# Antibody Fv against a Micrococcales response regulator

This site poses a problem of mixed chemistry. Glutamine and asparagine side chains lie among aliphatic residues, on helices joined by loops with exposed backbone. A binder has to cover the nonpolar patches while replacing the hydrogen bonds to water that the polar groups give up.

The target is a response regulator transcription factor from Micrococcales, possibly just one domain of it. All structures and binding outcomes here are model predictions, and none comes from an assay.

Target: MPSPAAAPAGVTEREWEVAQLIAQGLTNAEIAQQLYLSMPTIKTHTSRLFDKLGVTNRVQLAIRVLELSET

Starting Fv: VH: EVQLQQSGPELVKPGASVKMSCKASGYTFTAHSMHWVKQKPGQGLEWIGYIITFNGKIKYNEKFKGKATLTSDKSSSTAYMELSSLASEDSAVYYCARRAGPRGFDYWGQGTLVTVSA VL: NIMMTQSPSSLAVSAGEKVTMSCKSSQSLYDSDWKENFLAWYQQKPGQSPKLLIYWASTRESGVPDRFTGSGSGTDFTLTISSVQAEDLAVYYCHQNEDLNTFGGGTKLEIK

The predicted pose of the binder on its target:
């Protein structure tokens, strides 16, 4: 099984997968295609990620994910 | 320092296949998707597809479905592209390029020249 | 499928002159998730790989000289070089990454 950097504490594996795709610059439509998820589900994951990672927008989320992936 | 080192030039016959490599260093390989771009001599740039390196998922330009096959190996930080059923129109320089999140392709390999000749 | 059209295909200018080149897309490149125009510009000098100059239509990549300016939004974009230098001899490509990836046909710049 492909193993990216481990999800931060409190972040589910699916949330972390979405976060990593966001950090790679994908749009919600592209993420939906890649993961076979609905747009509402991706928006829910994104909202939860904002809370859990202490960020307020998609650019901040992408930066935080890249920082966490460099450890 | 970020580097993408591509494999050397290939001289191949029509109908053959070639597999080229793009070895990444200087960054976390699984944090950035890898893209491939074709450039025929004296011509423009044409996007082939990408691979998402942390999960292996792929997207192709429809034009290259069946022609190109993308893979990667996280343990060696290397992305691969195989071109099948080679014909003269496949003669080109092939680049790998790293996507910088939502920004574009910030680092490119030096290119792999593929020459298809009878 | 987003089509990208660059003009002119080539031009030649003297060092110190201002150059403007155009890139037009068949659909808007504004992305509502990222709230940016997904348009980038690359410079490819003879014998070299492309180099990222501008992303998000108008943001210069680190290390890119101020003489390079990107502008435009939606479907119409412009790259301007305010005072062309000899080392700016290259082909310039625009690139959309809003829906897959498409490059324009390029604008070849020569310095007289």
């Amino acid at each position: 099984m492909p193993s990216p950097a481990a999800a931060p504490a409190g972040v589910t594996e699916r949330e972390w997968e979405v976060a990593q795709l966001i950090a790679q610059g994908l749009t919600n439509a592209e993420i939906a295609q890649q993961l076979y998820l609905s747009m509402p589900t991706i928006k829910t994951h994104t909202s939860r990620l904002f809370d859990k990672l202490g960020v307020t927008n998609r650019v901040q989320l992408a930066i935080r994910v890249l920082e966490l992936s460099e450890t | 320092e970020v580097q993408l080192q591509q494999s050397g030039p290939e001289l191949v016959k029509p109908g053959a296949s070639v597999k080229m490599s793009c070895k990444a260093s200087g960054y976390t390989f699984t944090a950035h998707s890898m893209h491939w771009v074709k450039q025929k001599p004296g011509q423009g740039l044409e996007w082939i597809g990408y691979i998402i390196t942390f999960n292996g998922k792929i997207k192709y330009n429809e034009k290259f479905k069946g022609k190109a096959t993308l893979t990667s190996d996280k343990s060696s930080s290397t992305a691969y592209m195989e071109l099948s059923s080679l014909a003269s129109e496949d003669s080109a320089v092939y680049y790998c390029a790293r996507r910088a999140g939502p920004r574009g392709f910030d680092y490119w390999g030096q290119g792999t020249l593929v020459t298809v000749s009878a | 499928n987003i089509m990208m059209t660059q003009s002119p295909s080539s031009l030649a200018v003297s060092a110190g002159e201002k150059v403007t080149m155009s890139c037009k897309s068949s659909q808007s490149l504004y992305d509502s998730d990222w709230k940016e125009n997904f348009l980038a510009w690359y410079q490819q000098k003879p014998g070299q790989s492309p180099k990222l100059l501008i992303y998000w239509a108008s943001t210069r990549e680190s290390g890119v000289p101020d003489r390079f300016t990107g502008s435009g939004s939606g479907t119409d974009f412009t790259l301007t070089i305010s005072s062309v230098q000899a080392e700016d001899l290259a082909v310039y490509y625009c690139h959309q990454n809003e829906d897959l990836n498409t490059f324009g046909g390029g604008t070849k710049l020569e310095i007289k």

H: and L: mark the antibody's heavy and light chains, each numbered sequentially, and unprefixed residues belong to the target. Each mutant is compared with the parent sequence, the best design up to that point.

## The heavy-chain loops and their neighbours

H:Asn55→Ser + H:Ile58→Trp has a negative predicted effect. H:Asn55 brushes Glu17 and Leu21, whereas the shorter serine makes no lasting contact. The backbone at position 58 gains a hydrogen bond to Gln34, and L:Asp31 settles against Thr27. However, H:Phe54 loses Glu17 and H:Lys57 stops packing against Gln34, which may outweigh the gains.

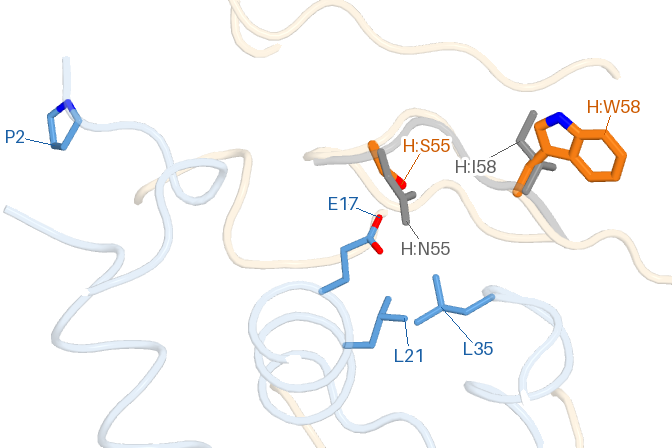
H:Asn55→Ser + H:Ile58→Trp near Glu17, Leu21 and Leu35, with old side chains in gray, new ones in orange and target residues in blue. Here and below, any dashes link polar atoms that lie close in one sampled model; the text follows the consensus of the predictions, so the two can differ.

For H:Ala31→Pro + H:Phe54→Tyr + H:Arg99→Gly, the predicted effect is strongly negative, and no reliable pose emerges. In the parent, H:Arg99 hydrogen-bonds to the backbone of Gln24 and Gly25, which glycine has no side chain to reach. Tyrosine adds a hydroxyl to a ring lying against Glu17, Gln20, Leu21 and Gln24, and proline constrains CDR-H1. Any of the three could be responsible.

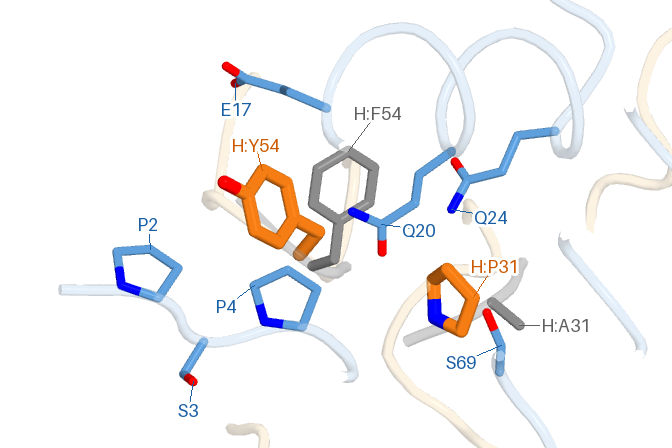
H:Phe54→Tyr and H:Ala31→Pro overlaid on the parent pose, near Pro4, Glu17, Gln20 and Gln24.

The predicted effect of H:Thr30→Val + H:Arg99→Ser + L:Phe38→Tyr is also strongly negative, with no dependable placement. H:Thr30 bonds to Gln24 through its backbone, which valine could in principle still do. Serine is too short to stand in for arginine, and tyrosine adds a polar group where L:Phe38 skims Gly25 and Thr27.

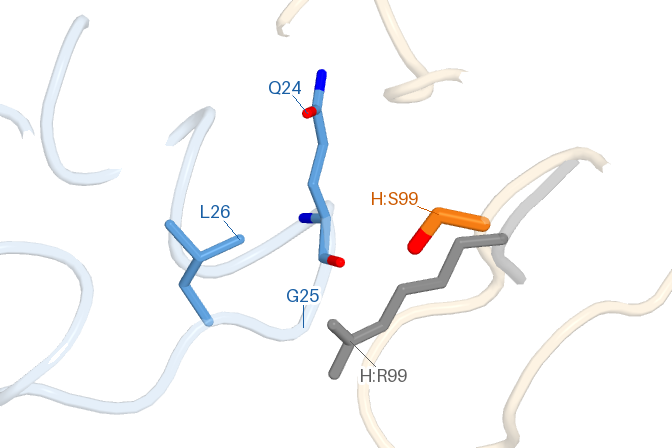
H:Arg99→Ser overlaid on the parent pose, beside Gln24, Gly25 and Leu26.

H:Phe54→Trp + H:Ile58→Leu + L:Asp33→Tyr gives a large negative predicted effect and an uncertain pose. L:Asp33 hydrogen-bonds to both the side chain and backbone of Asn28 and lies against Arg58, where its negative charge is well suited. Tyrosine gives up that compact, charged fit, while tryptophan may crowd position 54. H:Ile58 has only a glancing contact with Gln34 to lose.

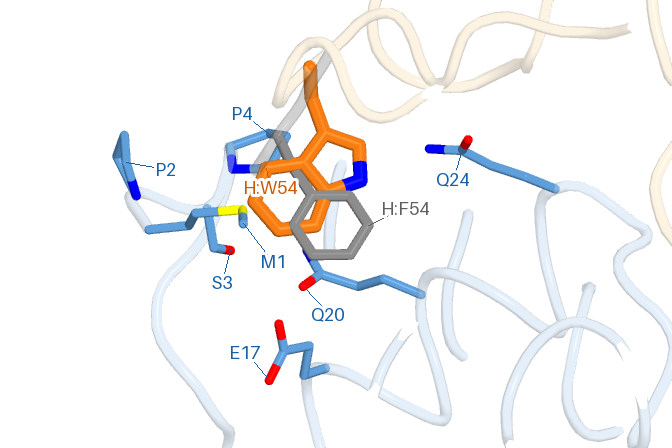
H:Phe54→Trp near Pro4, Glu17, Gln20 and Gln24.

With H:Ser33→Gln + H:Ile52→Ser + L:Glu36→Lys, the predicted effect is positive, and this mutant becomes the parent sequence. Position 52 trades packing on Leu21 and Gln34 for a hydrogen bond to Gln24. Position 33 trades a backbone hydrogen bond to Gln24 for packing against it. H:Asn55 gains a bond to Gln34, H:Phe54 slips off Gln24, and L:Lys36 grazes Val59 where glutamate made no steady contact. Small polar partners plausibly suit these glutamines, though no single replacement can take the credit.

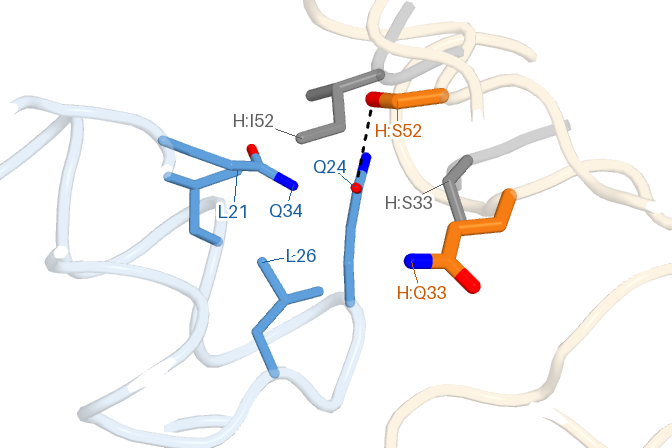
H:Ile52→Ser and H:Ser33→Gln among Leu21, Gln24, Leu26 and Gln34.

## The light-chain loops and their neighbours

H:Thr28→Leu + H:Lys57→Arg + L:Trp34→Lys is strongly negative in its predicted effect, leaving no trustworthy pose. L:Trp34 covers Ile22, Gly25, Arg58, Val59 and Ala62 and hydrogen-bonds to the backbone of Gly25 and Leu26. Lysine lacks the broad ring and would bring a positive charge near Arg58. That looks more disruptive than altering H:Lys57 against Gln34, or H:Thr28 at the fringe by Ser69 and Glu70.

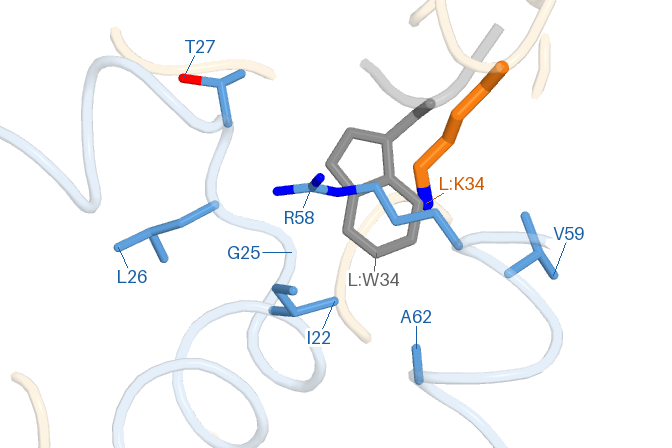
L:Trp34→Lys overlaid on the parent pose, among Ile22, Gly25, Arg58, Val59 and Ala62.

H:Thr53→Ser + L:Leu100→Gly has a positive predicted effect, and both replacements are carried forward. Neither position holds a steady target contact before or after. Elsewhere, H:Thr28 gains a hydrogen bond to the Ser69 backbone and H:His32 packs against Leu66. The smaller residues may let the loops settle differently, but their own contacts do not explain the result.

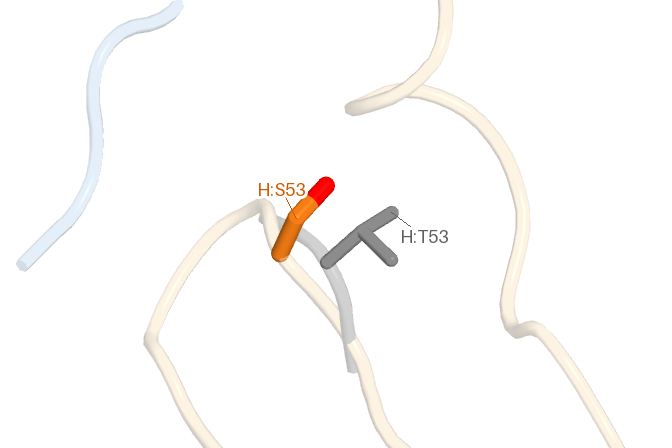
H:Thr53→Ser, with no target residue close enough to be drawn.

A strongly negative effect is predicted for H:Ser52→Lys + H:Phe54→Asp + H:Arg99→Gln, which cannot be placed with confidence. Lysine is much longer than the serine that bonds to Gln24. Aspartate would put a negative charge beside Glu17 and remove the ring covering Pro4, Gln20 and Leu21. Glutamine may fall short of the Gly25 backbone that arginine reaches.

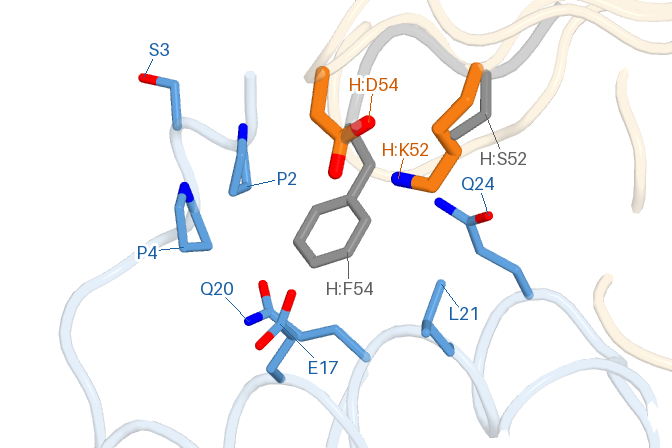
H:Phe54→Asp and H:Ser52→Lys overlaid on the parent pose, near Glu17, Gln20, Leu21 and Gln24.

For L:Asp33→Met + L:Trp34→Thr, the predicted effect is strongly negative and the pose is unresolved. Methionine cannot reproduce the carboxylate's hydrogen bonds to Asn28, and threonine is too small to span the patch from Ile22 to Ala62. The light chain's two main contact residues change at once.

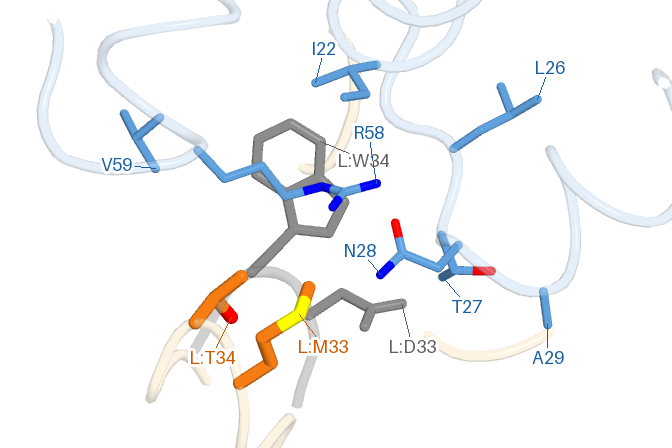
L:Asp33→Met + L:Trp34→Thr overlaid on the parent pose, near Ile22, Asn28, Arg58 and Val59.

H:Ala31→Pro + L:Trp34→Leu likewise has a large negative predicted effect, without a credible pose. Leucine keeps the hydrophobic character of tryptophan but lacks its flat surface and ring NH. Proline replaces an alanine that only brushes Gln24 and Leu66, yet it could distort CDR-H1, so the cause remains ambiguous.

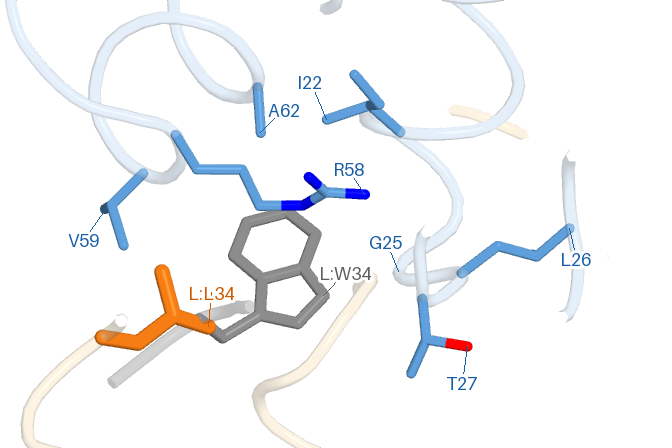
L:Trp34→Leu overlaid on the parent pose, among Ile22, Gly25, Leu26, Val59 and Ala62.

## CDR-H2 and CDR-H3 around Gln24 and Gly25

The predicted effect of H:Ser52→Asn + H:Phe54→Arg + L:Asp33→Asn is negative, and the antibody adopts a different pose. H:Asn52 bonds to the Thr56 backbone instead of Gln24. H:Arg54 lies against Thr56 and Asn57, away from the patch around Leu21, and L:Asn33 leaves Asn28 and Arg58 for Trp16. These new contacts belong to another binding mode and say little about fit at the original site.

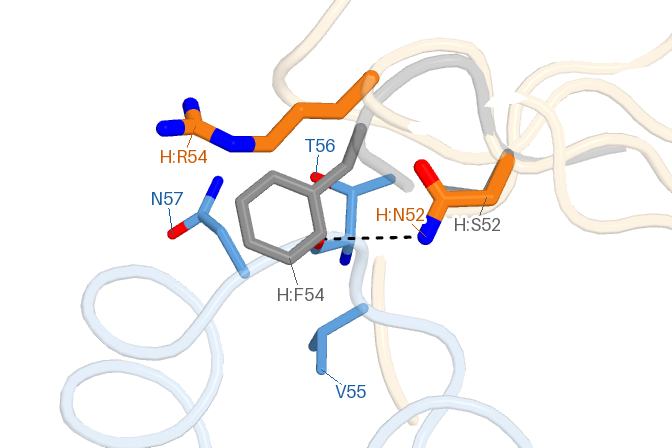
H:Phe54→Arg and H:Ser52→Asn near Val55, Thr56 and Asn57, with the parent overlaid on the mutant's pose.

H:Gln33→Ser + H:Arg99→Met produces a strongly negative predicted effect. Position 33 touches Gln24 only lightly with either residue. Methionine merely grazes Gln24, losing arginine's packing and hydrogen bond at Gly25. L:Trp34 also loses its bond to the Gly25 backbone, and L:Asp33 comes away from Thr27. A long side chain without a hydrogen-bond donor seems insufficient at position 99.

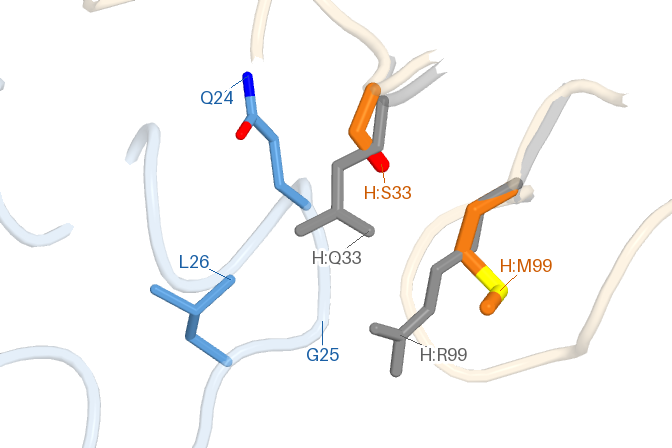
H:Arg99→Met and H:Gln33→Ser beside Gln24, Gly25 and Leu26.

For H:Phe54→Leu alone, the predicted effect is positive, and the mutant becomes the parent sequence. Phenylalanine lies against Pro4, Glu17, Gln20 and Leu21. Leucine rests on Gln20 and Gln24, while H:Thr30 takes up packing against Pro4. A compact nonpolar side chain apparently fits this helix face better than a ring, despite its smaller footprint.

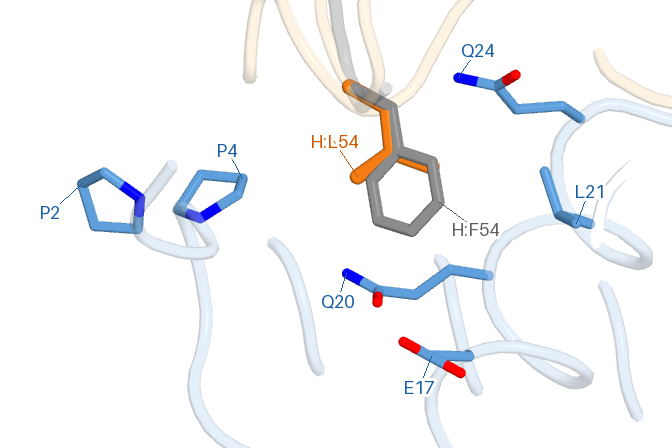
H:Phe54→Leu near Pro4, Glu17, Gln20, Leu21 and Gln24.

With H:Ser52→Leu + H:Arg99→His, the predicted effect is strongly negative and no clear pose forms. Leucine has no hydroxyl to offer Gln24. Histidine can donate a hydrogen bond, but is probably too short to reach the Gly25 backbone as arginine does.

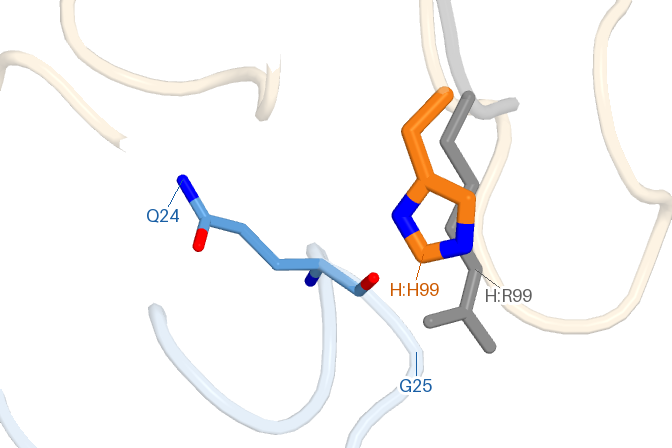
H:Arg99→His overlaid on the parent pose, beside Gln24 and Gly25.

## CDR-L1 and CDR-H1

H:Ser52→Gln + L:Asp31→Asn + L:Trp34→Phe has a strongly negative predicted effect. Phenylalanine keeps most of tryptophan's packing but loses Ala62 and, lacking a ring NH, the bonds to the Gly25 and Leu26 backbone. H:Gln52 packs against Gln24 and bonds to Gln34 instead, while L:Asn31 skims Thr27 as aspartate does. H:Arg99 lets go of Gly25, and H:Leu54 of Gln24. New packing by H:Pro102 on Ala62 and L:Lys36 on Val59 does not appear to compensate for the lost backbone bonds.

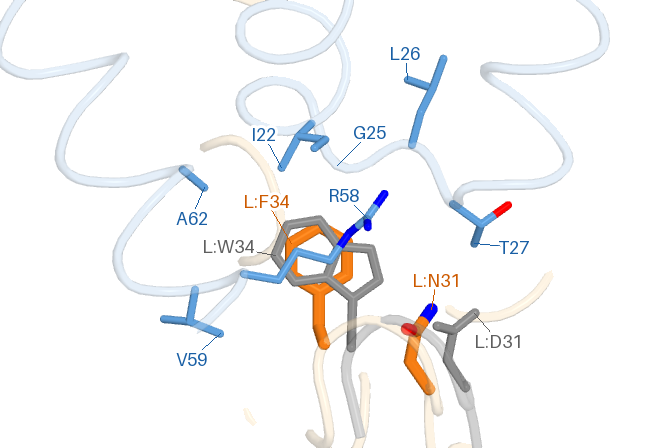
L:Trp34→Phe and L:Asp31→Asn near Ile22, Gly25, Leu26, Thr27 and Val59.

The predicted effect of H:Ala31→His is essentially neutral, so the parent sequence stands. Alanine only brushes Gln24 and Leu66, whereas histidine packs against Leu66, Ser69 and Glu70 and hydrogen-bonds to Glu70. Meanwhile H:Thr28 loses its bond to Ser69 and H:Thr30 loses Pro4, so the gains and losses may cancel.

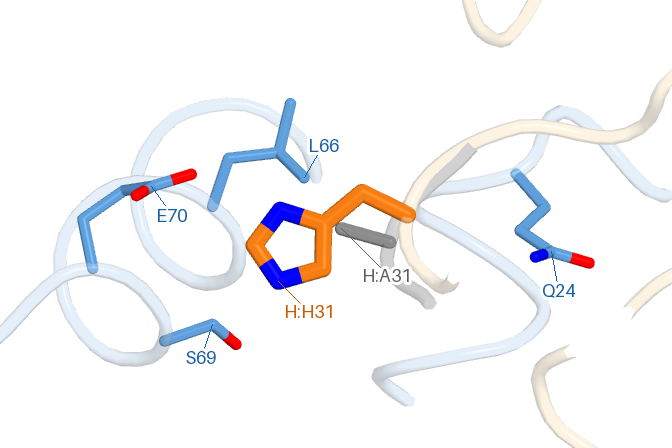
H:Ala31→His near Gln24, Leu66, Ser69 and Glu70.

On its own, L:Phe38→Tyr gives a strongly negative predicted effect, with no reliable pose. Phenylalanine makes only slight contact with Gly25, so lost contacts do not explain the size of the change. The added hydroxyl may crowd that loop or be buried without a partner. This replacement could also have contributed to the earlier mutant that contained it.

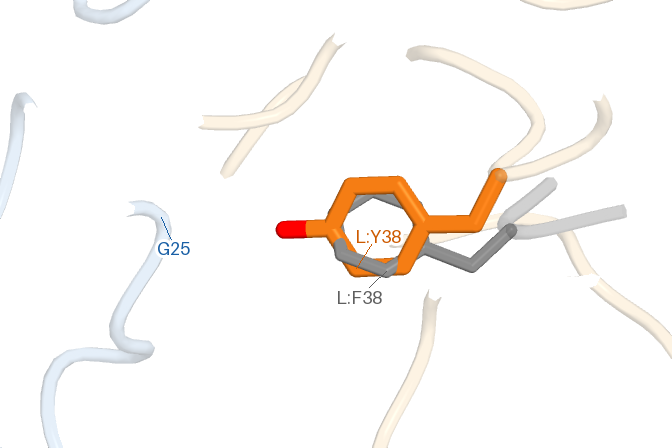
L:Phe38→Tyr beside Gly25.

## The assembled interface

The best design overall carries H:Ser33→Gln + H:Ile52→Ser + H:Thr53→Ser + H:Phe54→Leu + L:Glu36→Lys + L:Leu100→Gly. Relative to the start, the predicted effect is strongly positive, and the interface is modelled with confidence.

Final Fv: VH: EVQLQQSGPELVKPGASVKMSCKASGYTFTAHQMHWVKQKPGQGLEWIGYISSLNGKIKYNEKFKGKATLTSDKSSSTAYMELSSLASEDSAVYYCARRAGPRGFDYWGQGTLVTVSA VL: NIMMTQSPSSLAVSAGEKVTMSCKSSQSLYDSDWKKNFLAWYQQKPGQSPKLLIYWASTRESGVPDRFTGSGSGTDFTLTISSVQAEDLAVYYCHQNEDGNTFGGGTKLEIK

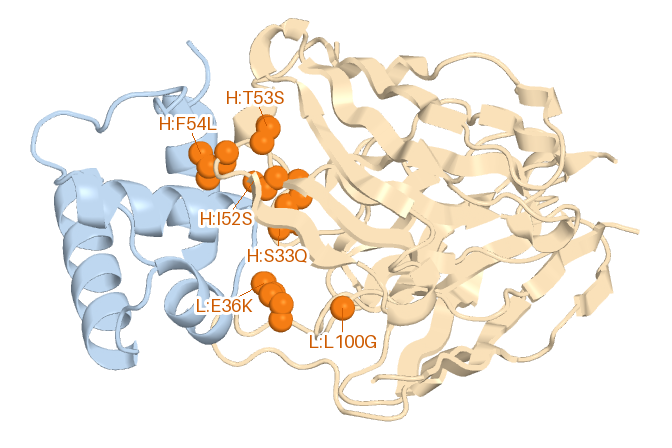
The whole final complex, with the target in pale blue, the antibody in pale orange and side chains that differ from the start as orange spheres.

## What the target wants

The predictions favor hydrogen-bond donors aimed at the backbone of Gly25 and Leu26. H:Arg99 supplies one at long reach, and L:Trp34 supplies another while covering Ile22, Arg58, Val59 and Ala62. Beside them, the small acidic L:Asp33 pairs with Asn28 and lies against Arg58. Every mutant altering one of these three fares worse, although each also carries other replacements.

Along the glutamine-rich face, the predictions favor a small hydroxyl at heavy position 52 for Gln24, a compact aliphatic residue at 54 against Gln20 and Gln24, and an amide at 55 for Gln34. H:Thr28, H:Thr30, H:Gln33, H:Lys57, H:Pro102 and L:Trp56 fill out the surrounding contacts.

The clearest thing to avoid is tyrosine at light position 38. On less direct evidence, the predictions also disfavor charged or larger aromatic residues at heavy 54, larger residues in place of H:Ser52, and proline at heavy 31. Extra contacts at the rim bring no predicted benefit when they displace existing ones.